The nanobody covered a mixed surface on a CENP-V/GFA domain-containing protein from Fusarium: a loop rich in hydrophobic side chains, a group of aromatic residues on strands, and an acidic loop near the C terminus.

Target sequence: MSDKDQDTPSVITGGCLCGAIRYTVNFDQEYPWPPISSACQCTMCRKWTSSLVAQFLVISPKQISPALNTFLSFKEYMSSPGRFRGFCGDCGTSIAWRSADYTPIFDLYLGTLDENYLVGDSVVTKTLATPNGTQYWLQNAVHGVTDVLEGGKKYSEEGPDGIRDAEDFSNL

Starting nanobody: QLQLVESGGGLVQAGGSMRLSCAASGSDINEPMGWHRQAPGKQRELVAAIIRRRRDYDDSVKGRFTISRDNTKNTVYLQMNSLKVEDTAVYYCARYFGKDGDLSYWGQGTQVTVSS

Structure prediction before any mutation:
Amino acid sequence: MSDKDQDTPSVITGGCLCGAIRYTVNFDQEYPWPPISSACQCTMCRKWTSSLVAQFLVISPKQISPALNTFLSFKEYMSSPGRFRGFCGDCGTSIAWRSADYTPIFDLYLGTLDENYLVGDSVVTKTLATPNGTQYWLQNAVHGVTDVLEGGKKYSEEGPDGIRDAEDFSNL
Amino acid sequence: QLQLVESGGGLVQAGGSMRLSCAASGSDINEPMGWHRQAPGKQRELVAAIIRRRRDYDDSVKGRFTISRDNTKNTVYLQMNSLKVEDTAVYYCARYFGKDGDLSYWGQGTQVTVSS
């Protein structure tokens, strides 16, 4: 029986648009289900994903097999010092973000997961799509449109030392 | 303001054990935390990280080191067992915020010296 039919899968899969990059994300006792699911509305994330809200999983690069840098088409762009945005050089799909300073974090863009994880009302789909980590840069949100996603810790910018917390958004 | 204060370092014989503590003030420790180390003449390297329930370790310390947290004391720990001479370094506690904001906060560090 496939783990895809379980409420707590041990594996999820994805890749880029053209298929040159195909990955598996593994979950076990060391890296248990569910993953951290987060969102960001900063200008860089918007340009990188060509979307108003960038949703991503916060996982360990040790959970991904094969390692994305073993794919010939996998390329990285240094978007700020020590911060790298990974993509498929063949089709342009935005795949990942990582920090050179905090290597246990690998952000995997939610839209690169296979469609069976992203469509419908399954527990797995809702778990992946609902933030349980952080929603960053809500000060950039479009009121009534991109500020309706519930879940996680909400910041006006990138953290608690940012200018305002999520309660301040109600006064925009 | 967030402050991170490491303690628990010192001199220890190879094969021994030691526990480092990182007391945080000015913010809770539910966000990503980590221990880094820097040996003389080497770059600072991540040793262990704790992200919610997930714990990550550098391969050189996996099975010997354990990171944990106690939210009631707002403290993160690094339990170091089966210490080796190559574990000698200054150990730093760090707290991480944001994505492209690069908000990392560091303690002053605590020296761990492992003698053969």

Numbering is sequential along each chain and follows no antibody scheme. Initially, all three CDRs met the target loop carrying Y102, P104 and I105, while CDR3 also reached target F56, W97 and the stretch from E158 to D161. Every structure and outcome here reflects how a predictive model saw the interface, and none was measured in a laboratory.

## Variant 1: position 56

Replacing D with I at position 56, in CDR2, made predicted binding far weaker. The aspartate had hydrogen-bonded to target Y31 and rested against target P104. The variant could not be placed reliably, so it is only an inference that this site disfavored a branched, hydrophobic side chain.

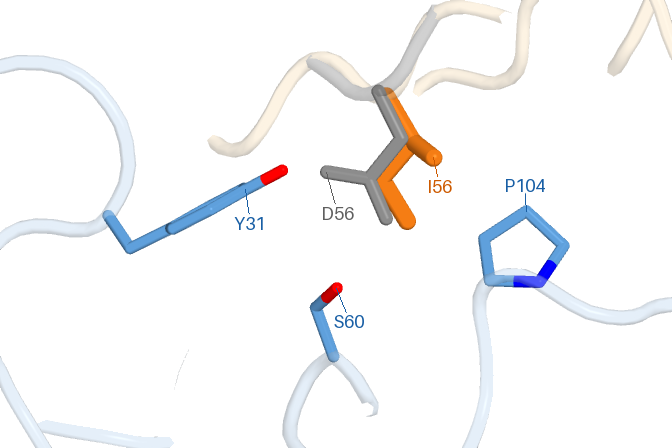
D to I at position 56, overlaid on the earlier pose, with the old side chain gray, the new one orange and target Y31, S60 and P104 blue. Only one of the repeated predictions is pictured each time, with dashes for its possible hydrogen bonds; the discussion ignores those that don't recur across predictions.

## Variant 2: positions 96 and 99

With Y to H at position 96 and K to P at position 99, both in CDR3, the nanobody was predicted to bind better. H96 kept the contact with target Y102 and added target D101. P99 gave up the lysine's salt bridge to target D107 but still lay against target C45, F56 and W97, adding target Y136 and a backbone hydrogen bond to W97.

Binder G98 gained a backbone hydrogen bond to target Y136, while binder D56 lost its bond to target Y31. Proline may have steadied the loop among the aromatic rings, although neither replacement was tested alone. Both were carried forward.

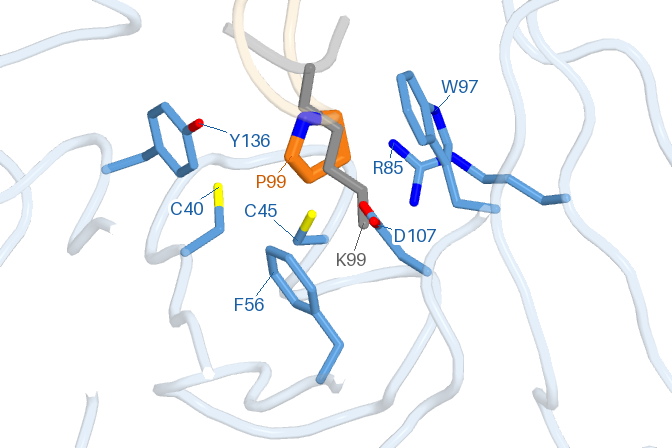
K to P at position 99, with target C45, F56, W97, D107 and Y136.

## Variant 3: position 99

The modelled interface deteriorated with P to Y at position 99. Tyrosine touched and hydrogen-bonded to target E158, abandoning proline's contacts with target C45, F56, W97 and Y136. Binder G98 also lost its bond to target Y136. The ring was probably too large for the space proline had filled.

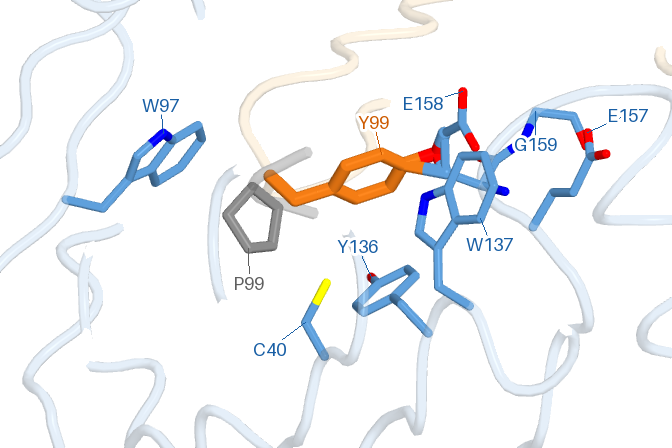
P to Y at position 99, with target W97, Y136 and E158.

## Variant 4: position 54

R to M at position 54, in CDR2, left predicted binding about the same. Methionine lay against target Y31 and S60 as arginine had, but lacked its hydrogen bond to the backbone of target P104. The binder shifted, gaining and losing contacts in ways that may have balanced out. Arginine was retained.

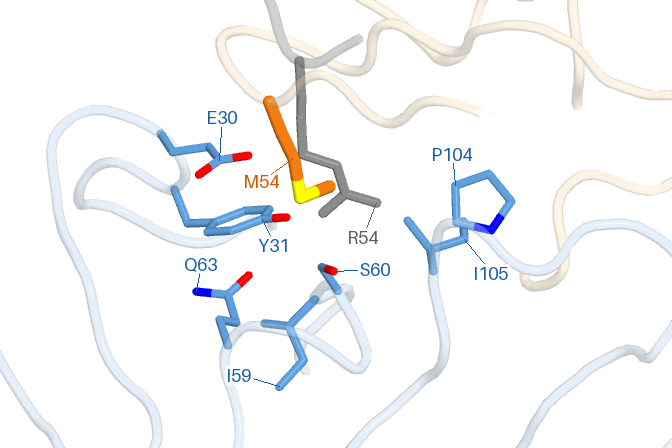
R to M at position 54, with target Y31, S60 and P104.

## Variant 5: positions 34 and 49

Combining G to V at position 34 in CDR1 with A to I at position 49 in CDR2 gave what was expected to be a much weaker binder. G34 had grazed target Y102, and A49 had sat against target Y102 and P104. No dependable pose emerged. Added bulk may have crowded this target loop, with either replacement or both responsible.

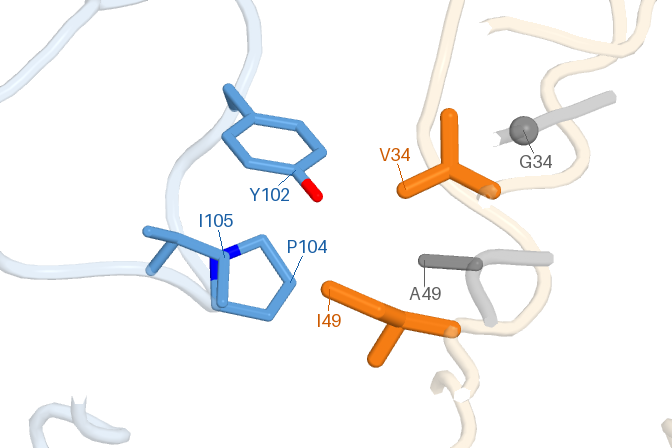
A to I at position 49 and G to V at position 34, with target Y102, P104 and I105.

## Variant 6: positions 54 and 99

Predicted binding was weaker with R to K at position 54 and P to L at position 99. In a shifted pose, K54 traded arginine's bond to the target P104 backbone for a salt bridge with target E30. L99 kept target F56 and Y136 and reached C40, but lost C45 and W97. Since position 54 had tolerated methionine, leucine's bulk was a plausible but unproven cause.

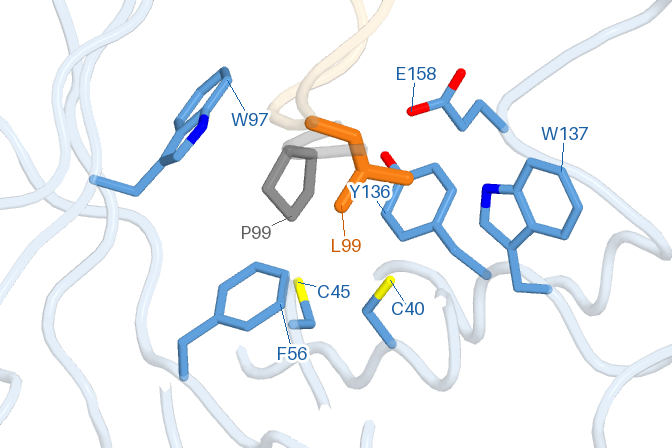
P to L at position 99, with target C40, C45, F56, W97 and Y136.

## Variant 7: position 27

S to V at position 27, in CDR1, made little difference to predicted binding and was not kept. Serine had touched target P160, whereas valine found no consistent partner, suggesting that this contact contributed little.

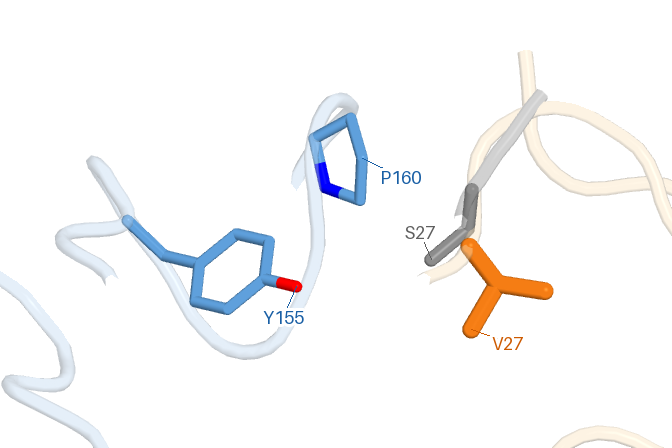
S to V at position 27, with target Y155 and P160.

## Variant 8: position 98

After G to L at position 98, in CDR3, the design was predicted to bind worse. Leucine reached target I105, but the backbone hydrogen bond to target Y136 disappeared. Glycine permits backbone shapes that other residues resist, and the loop may have needed that freedom.

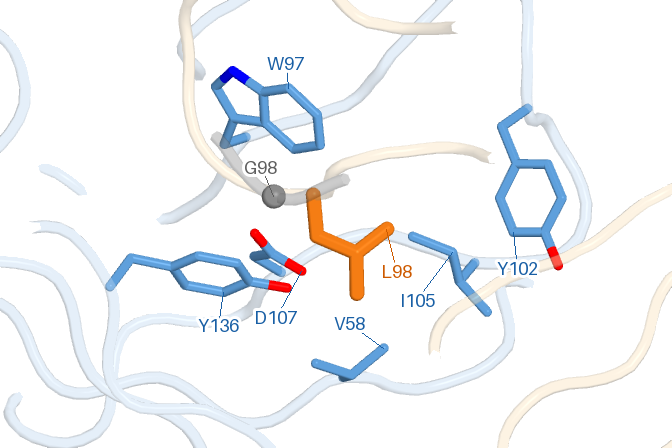
G to L at position 98, with target W97, I105 and Y136.

## Variant 9: positions 96 and 97

H to G at position 96 and F to M at position 97 together made the modelled interface deteriorate sharply. H96 had contacted target D101 and Y102, while F97 had spanned target Y136, E158, G159 and P160. Removing both rings plausibly deprived CDR3 of support, but the new pose was too uncertain to interpret.

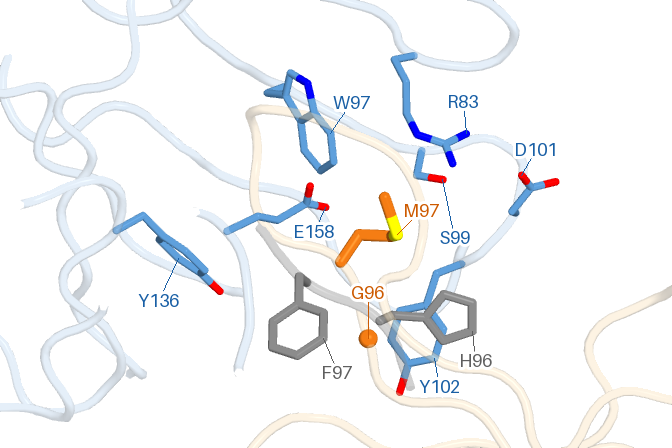
H to G at position 96 and F to M at position 97, with target D101, Y102, Y136 and E158.

## Variant 10: positions 54 and 98

The variant with R to L at position 54 and G to Y at position 98 was expected to be a weaker binder. L54 kept only target Y31, losing S60 and the bond to the P104 backbone. Y98 lay against target W97, I105 and Y136 without glycine's backbone bond to Y136. This echoed leucine at position 98, though the replacement at 54 may have contributed.

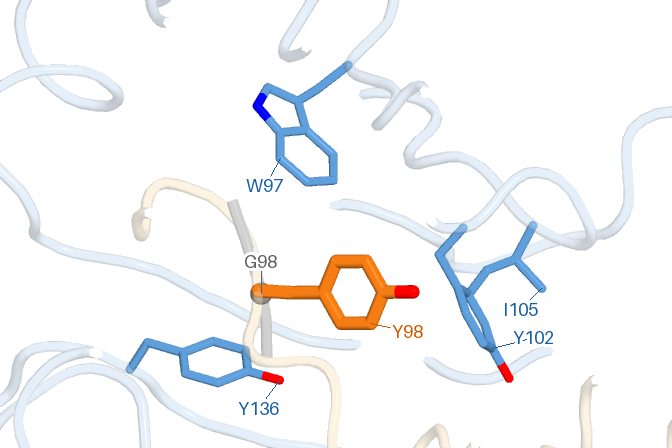
G to Y at position 98, with target W97, I105 and Y136.

## Variant 11: position 56

Predicted binding was far weaker after D to V at position 56, and the variant had no trustworthy pose. In the best design so far, D56 touched target P104 without bonding to target Y31, so loss of that bond could not explain the result. Valine, like isoleucine, is nonpolar and branches next to the backbone, and either property may have been unsuitable.

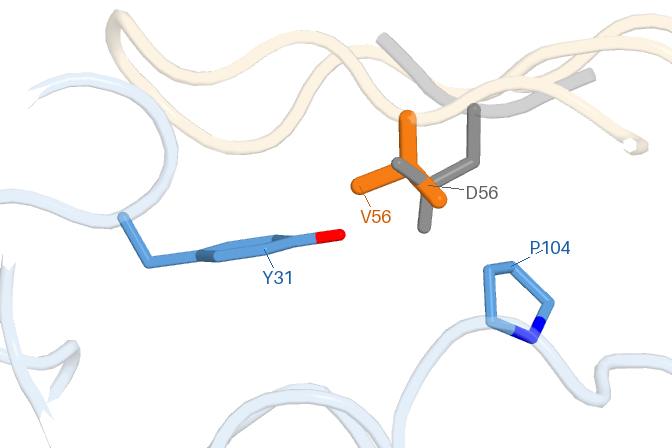
D to V at position 56, with target Y31 and P104.

## Variant 12: positions 50 and 97

With I to L at position 50 in CDR2 and F to Y at position 97, the nanobody was predicted to bind about as well as before. Position 50 lost its backbone hydrogen bond to target Y102, and Y97 kept only target Y136. A new hydrogen bond from binder R95 to target Y155 may have compensated. Neither replacement was kept.

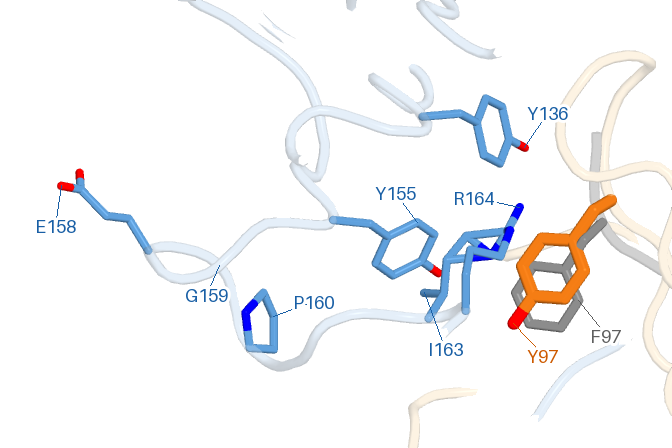
F to Y at position 97, with target Y136, Y155, E158 and P160.

## Variant 13: position 99

Predicted binding held roughly steady with P to N at position 99. Of proline's partners, asparagine retained only target C45, so the contacts did not explain the tolerance. Compactness may have mattered more than proline's ring, given the results with tyrosine and leucine. Proline stayed.

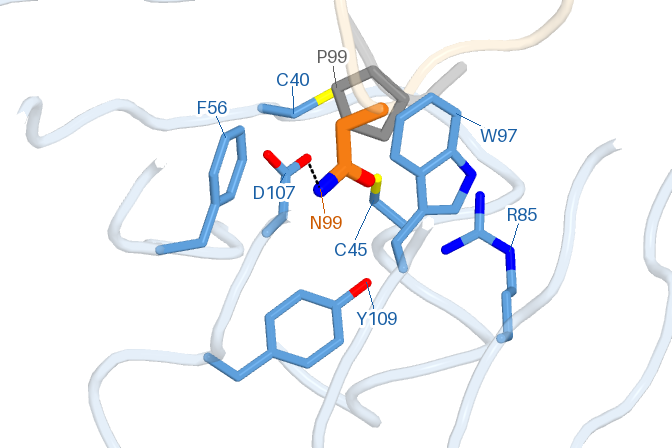
P to N at position 99, with target C45, F56 and W97.

## Variant 14: position 51

I to N at position 51, in CDR2, led to weaker predicted binding. Isoleucine had nestled against target Y102 and I105, which asparagine only brushed, and binder R54 lost its bond to the target P104 backbone. A polar amide probably matched this hydrophobic patch poorly.

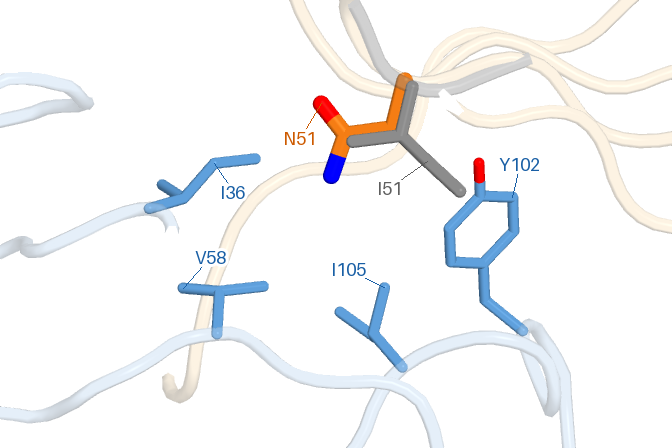
I to N at position 51, with target I36, V58, Y102 and I105.

## Variant 15: positions 32 and 100

Pairing P to V at position 32 in CDR1 with D to Y at position 100 in CDR3 gave a design predicted to bind worse. V32 touched target Y102 as proline had. Y100 kept contact with target C42 and W137 and removed a negative charge near target E158, but lost a hydrogen bond to W137. Binder P99 also left target C45, perhaps displaced by the neighboring ring, although the two effects could not be separated.

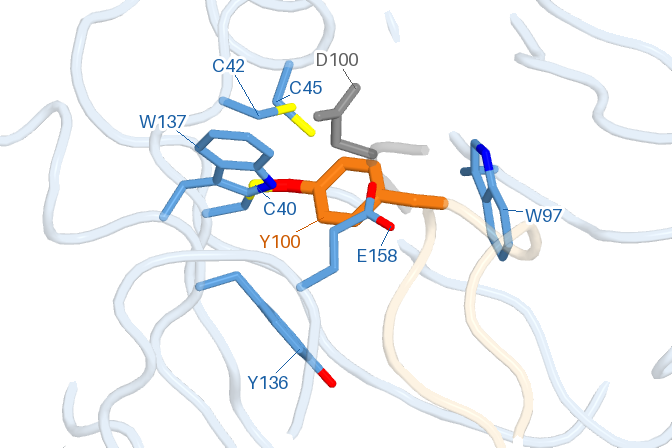
D to Y at position 100, with target C42, C45, W137 and E158.

## Variant 16: position 32

The modelled interface improved with P to L at position 32. Leucine preserved the contact with target Y102 and extended to target I105, apparently covering more of the hydrophobic patch than proline or valine could reach. This became the best design so far.

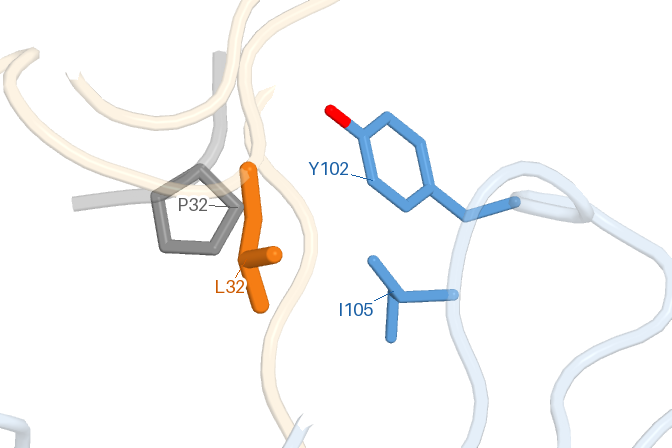
P to L at position 32, with target Y102 and I105.

## Variant 17: position 104

S to Y at position 104, in CDR3, was expected to yield a weaker binder. Serine had only skimmed target R83 and D101, whereas tyrosine pressed against target D101 and Y102 and hydrogen-bonded to their backbones. These richer contacts did not account for the outcome, and serine remained.

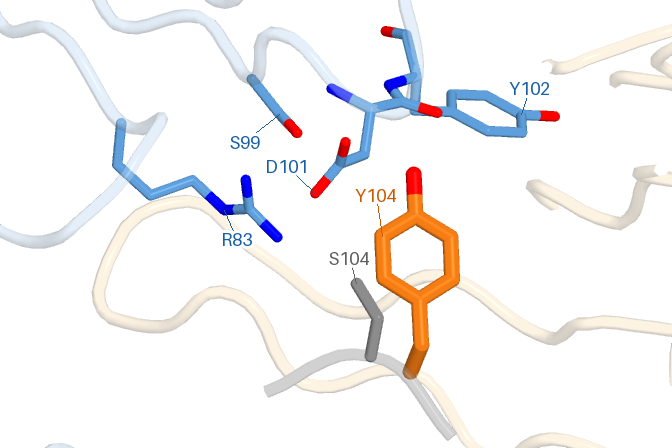
S to Y at position 104, with target R83, D101 and Y102.

## Variant 18: positions 100 and 102

With D to G at position 100 and D to G at position 102, both in CDR3, predicted binding was stronger. D100 had touched target C42, W137 and the similarly charged E158, while D102 had grazed target S80, R83 and E158. Afterwards, binder G98, G100, G101 and G102 all made backbone hydrogen bonds to target E158, and G102 also bonded to target R83. Less repulsion and more flexibility probably let the loop settle around the glutamate. The replacements were kept as a pair, their separate contributions unknown.

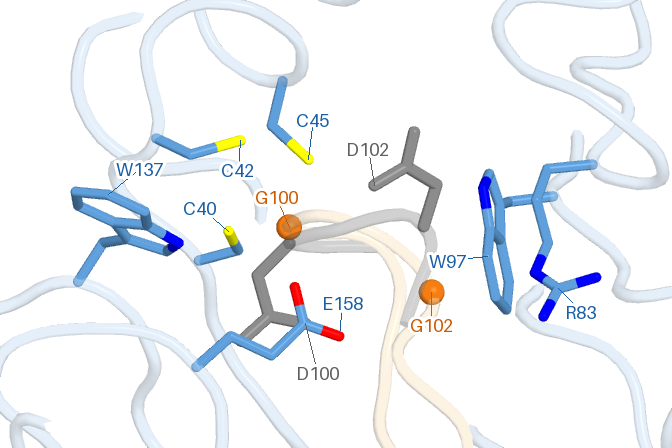
D to G at positions 100 and 102, with target C42, R83, W137 and E158.

## The resulting design

Variant 18 was the best overall and was predicted to bind far better than the starting nanobody. It carried P to L at position 32, Y to H at position 96, K to P at position 99, and D to G at positions 100 and 102.

Final sequence: QLQLVESGGGLVQAGGSMRLSCAASGSDINELMGWHRQAPGKQRELVAAIIRRRRDYDDSVKGRFTISRDNTKNTVYLQMNSLKVEDTAVYYCARHFGPGGGLSYWGQGTQVTVSS

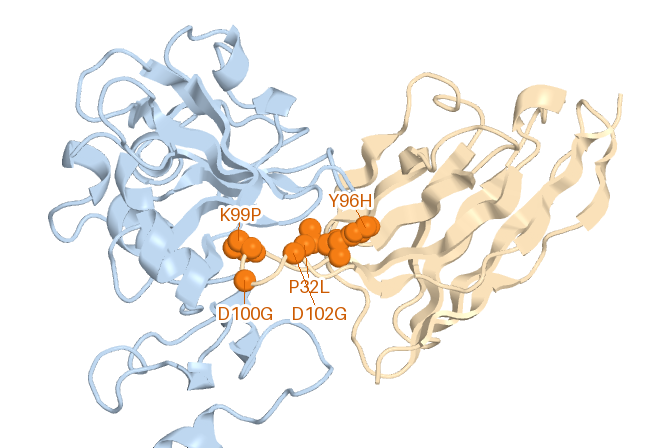
The whole final complex, with the target pale blue, the binder pale orange and side chains that differ from the start as orange spheres.

## What this target wants from a binder

Around target Y102, P104 and I105, the predictions favored hydrophobic side chains of suitable size: leucine at binder position 32, isoleucine at 51, and small residues at 34 and 49, which were only tested together. Aspartate was preferred at binder position 56, while 27 and 54 allowed some variation.

In CDR3, the predictions favored rings at 96 and 97, glycine at 98, and a compact residue at 99 facing target C45, F56 and W97. Glycines at binder positions 100 and 102 suited target E158, offering backbone hydrogen bonds in place of competing negative charge.

The changes to avoid, by these predictions, were isoleucine or valine at binder position 56, enlarging 34 and 49 together, removing both rings at 96 and 97, a polar amide at 51, and bulky side chains at 98, 99 or 104, even where they made new contacts.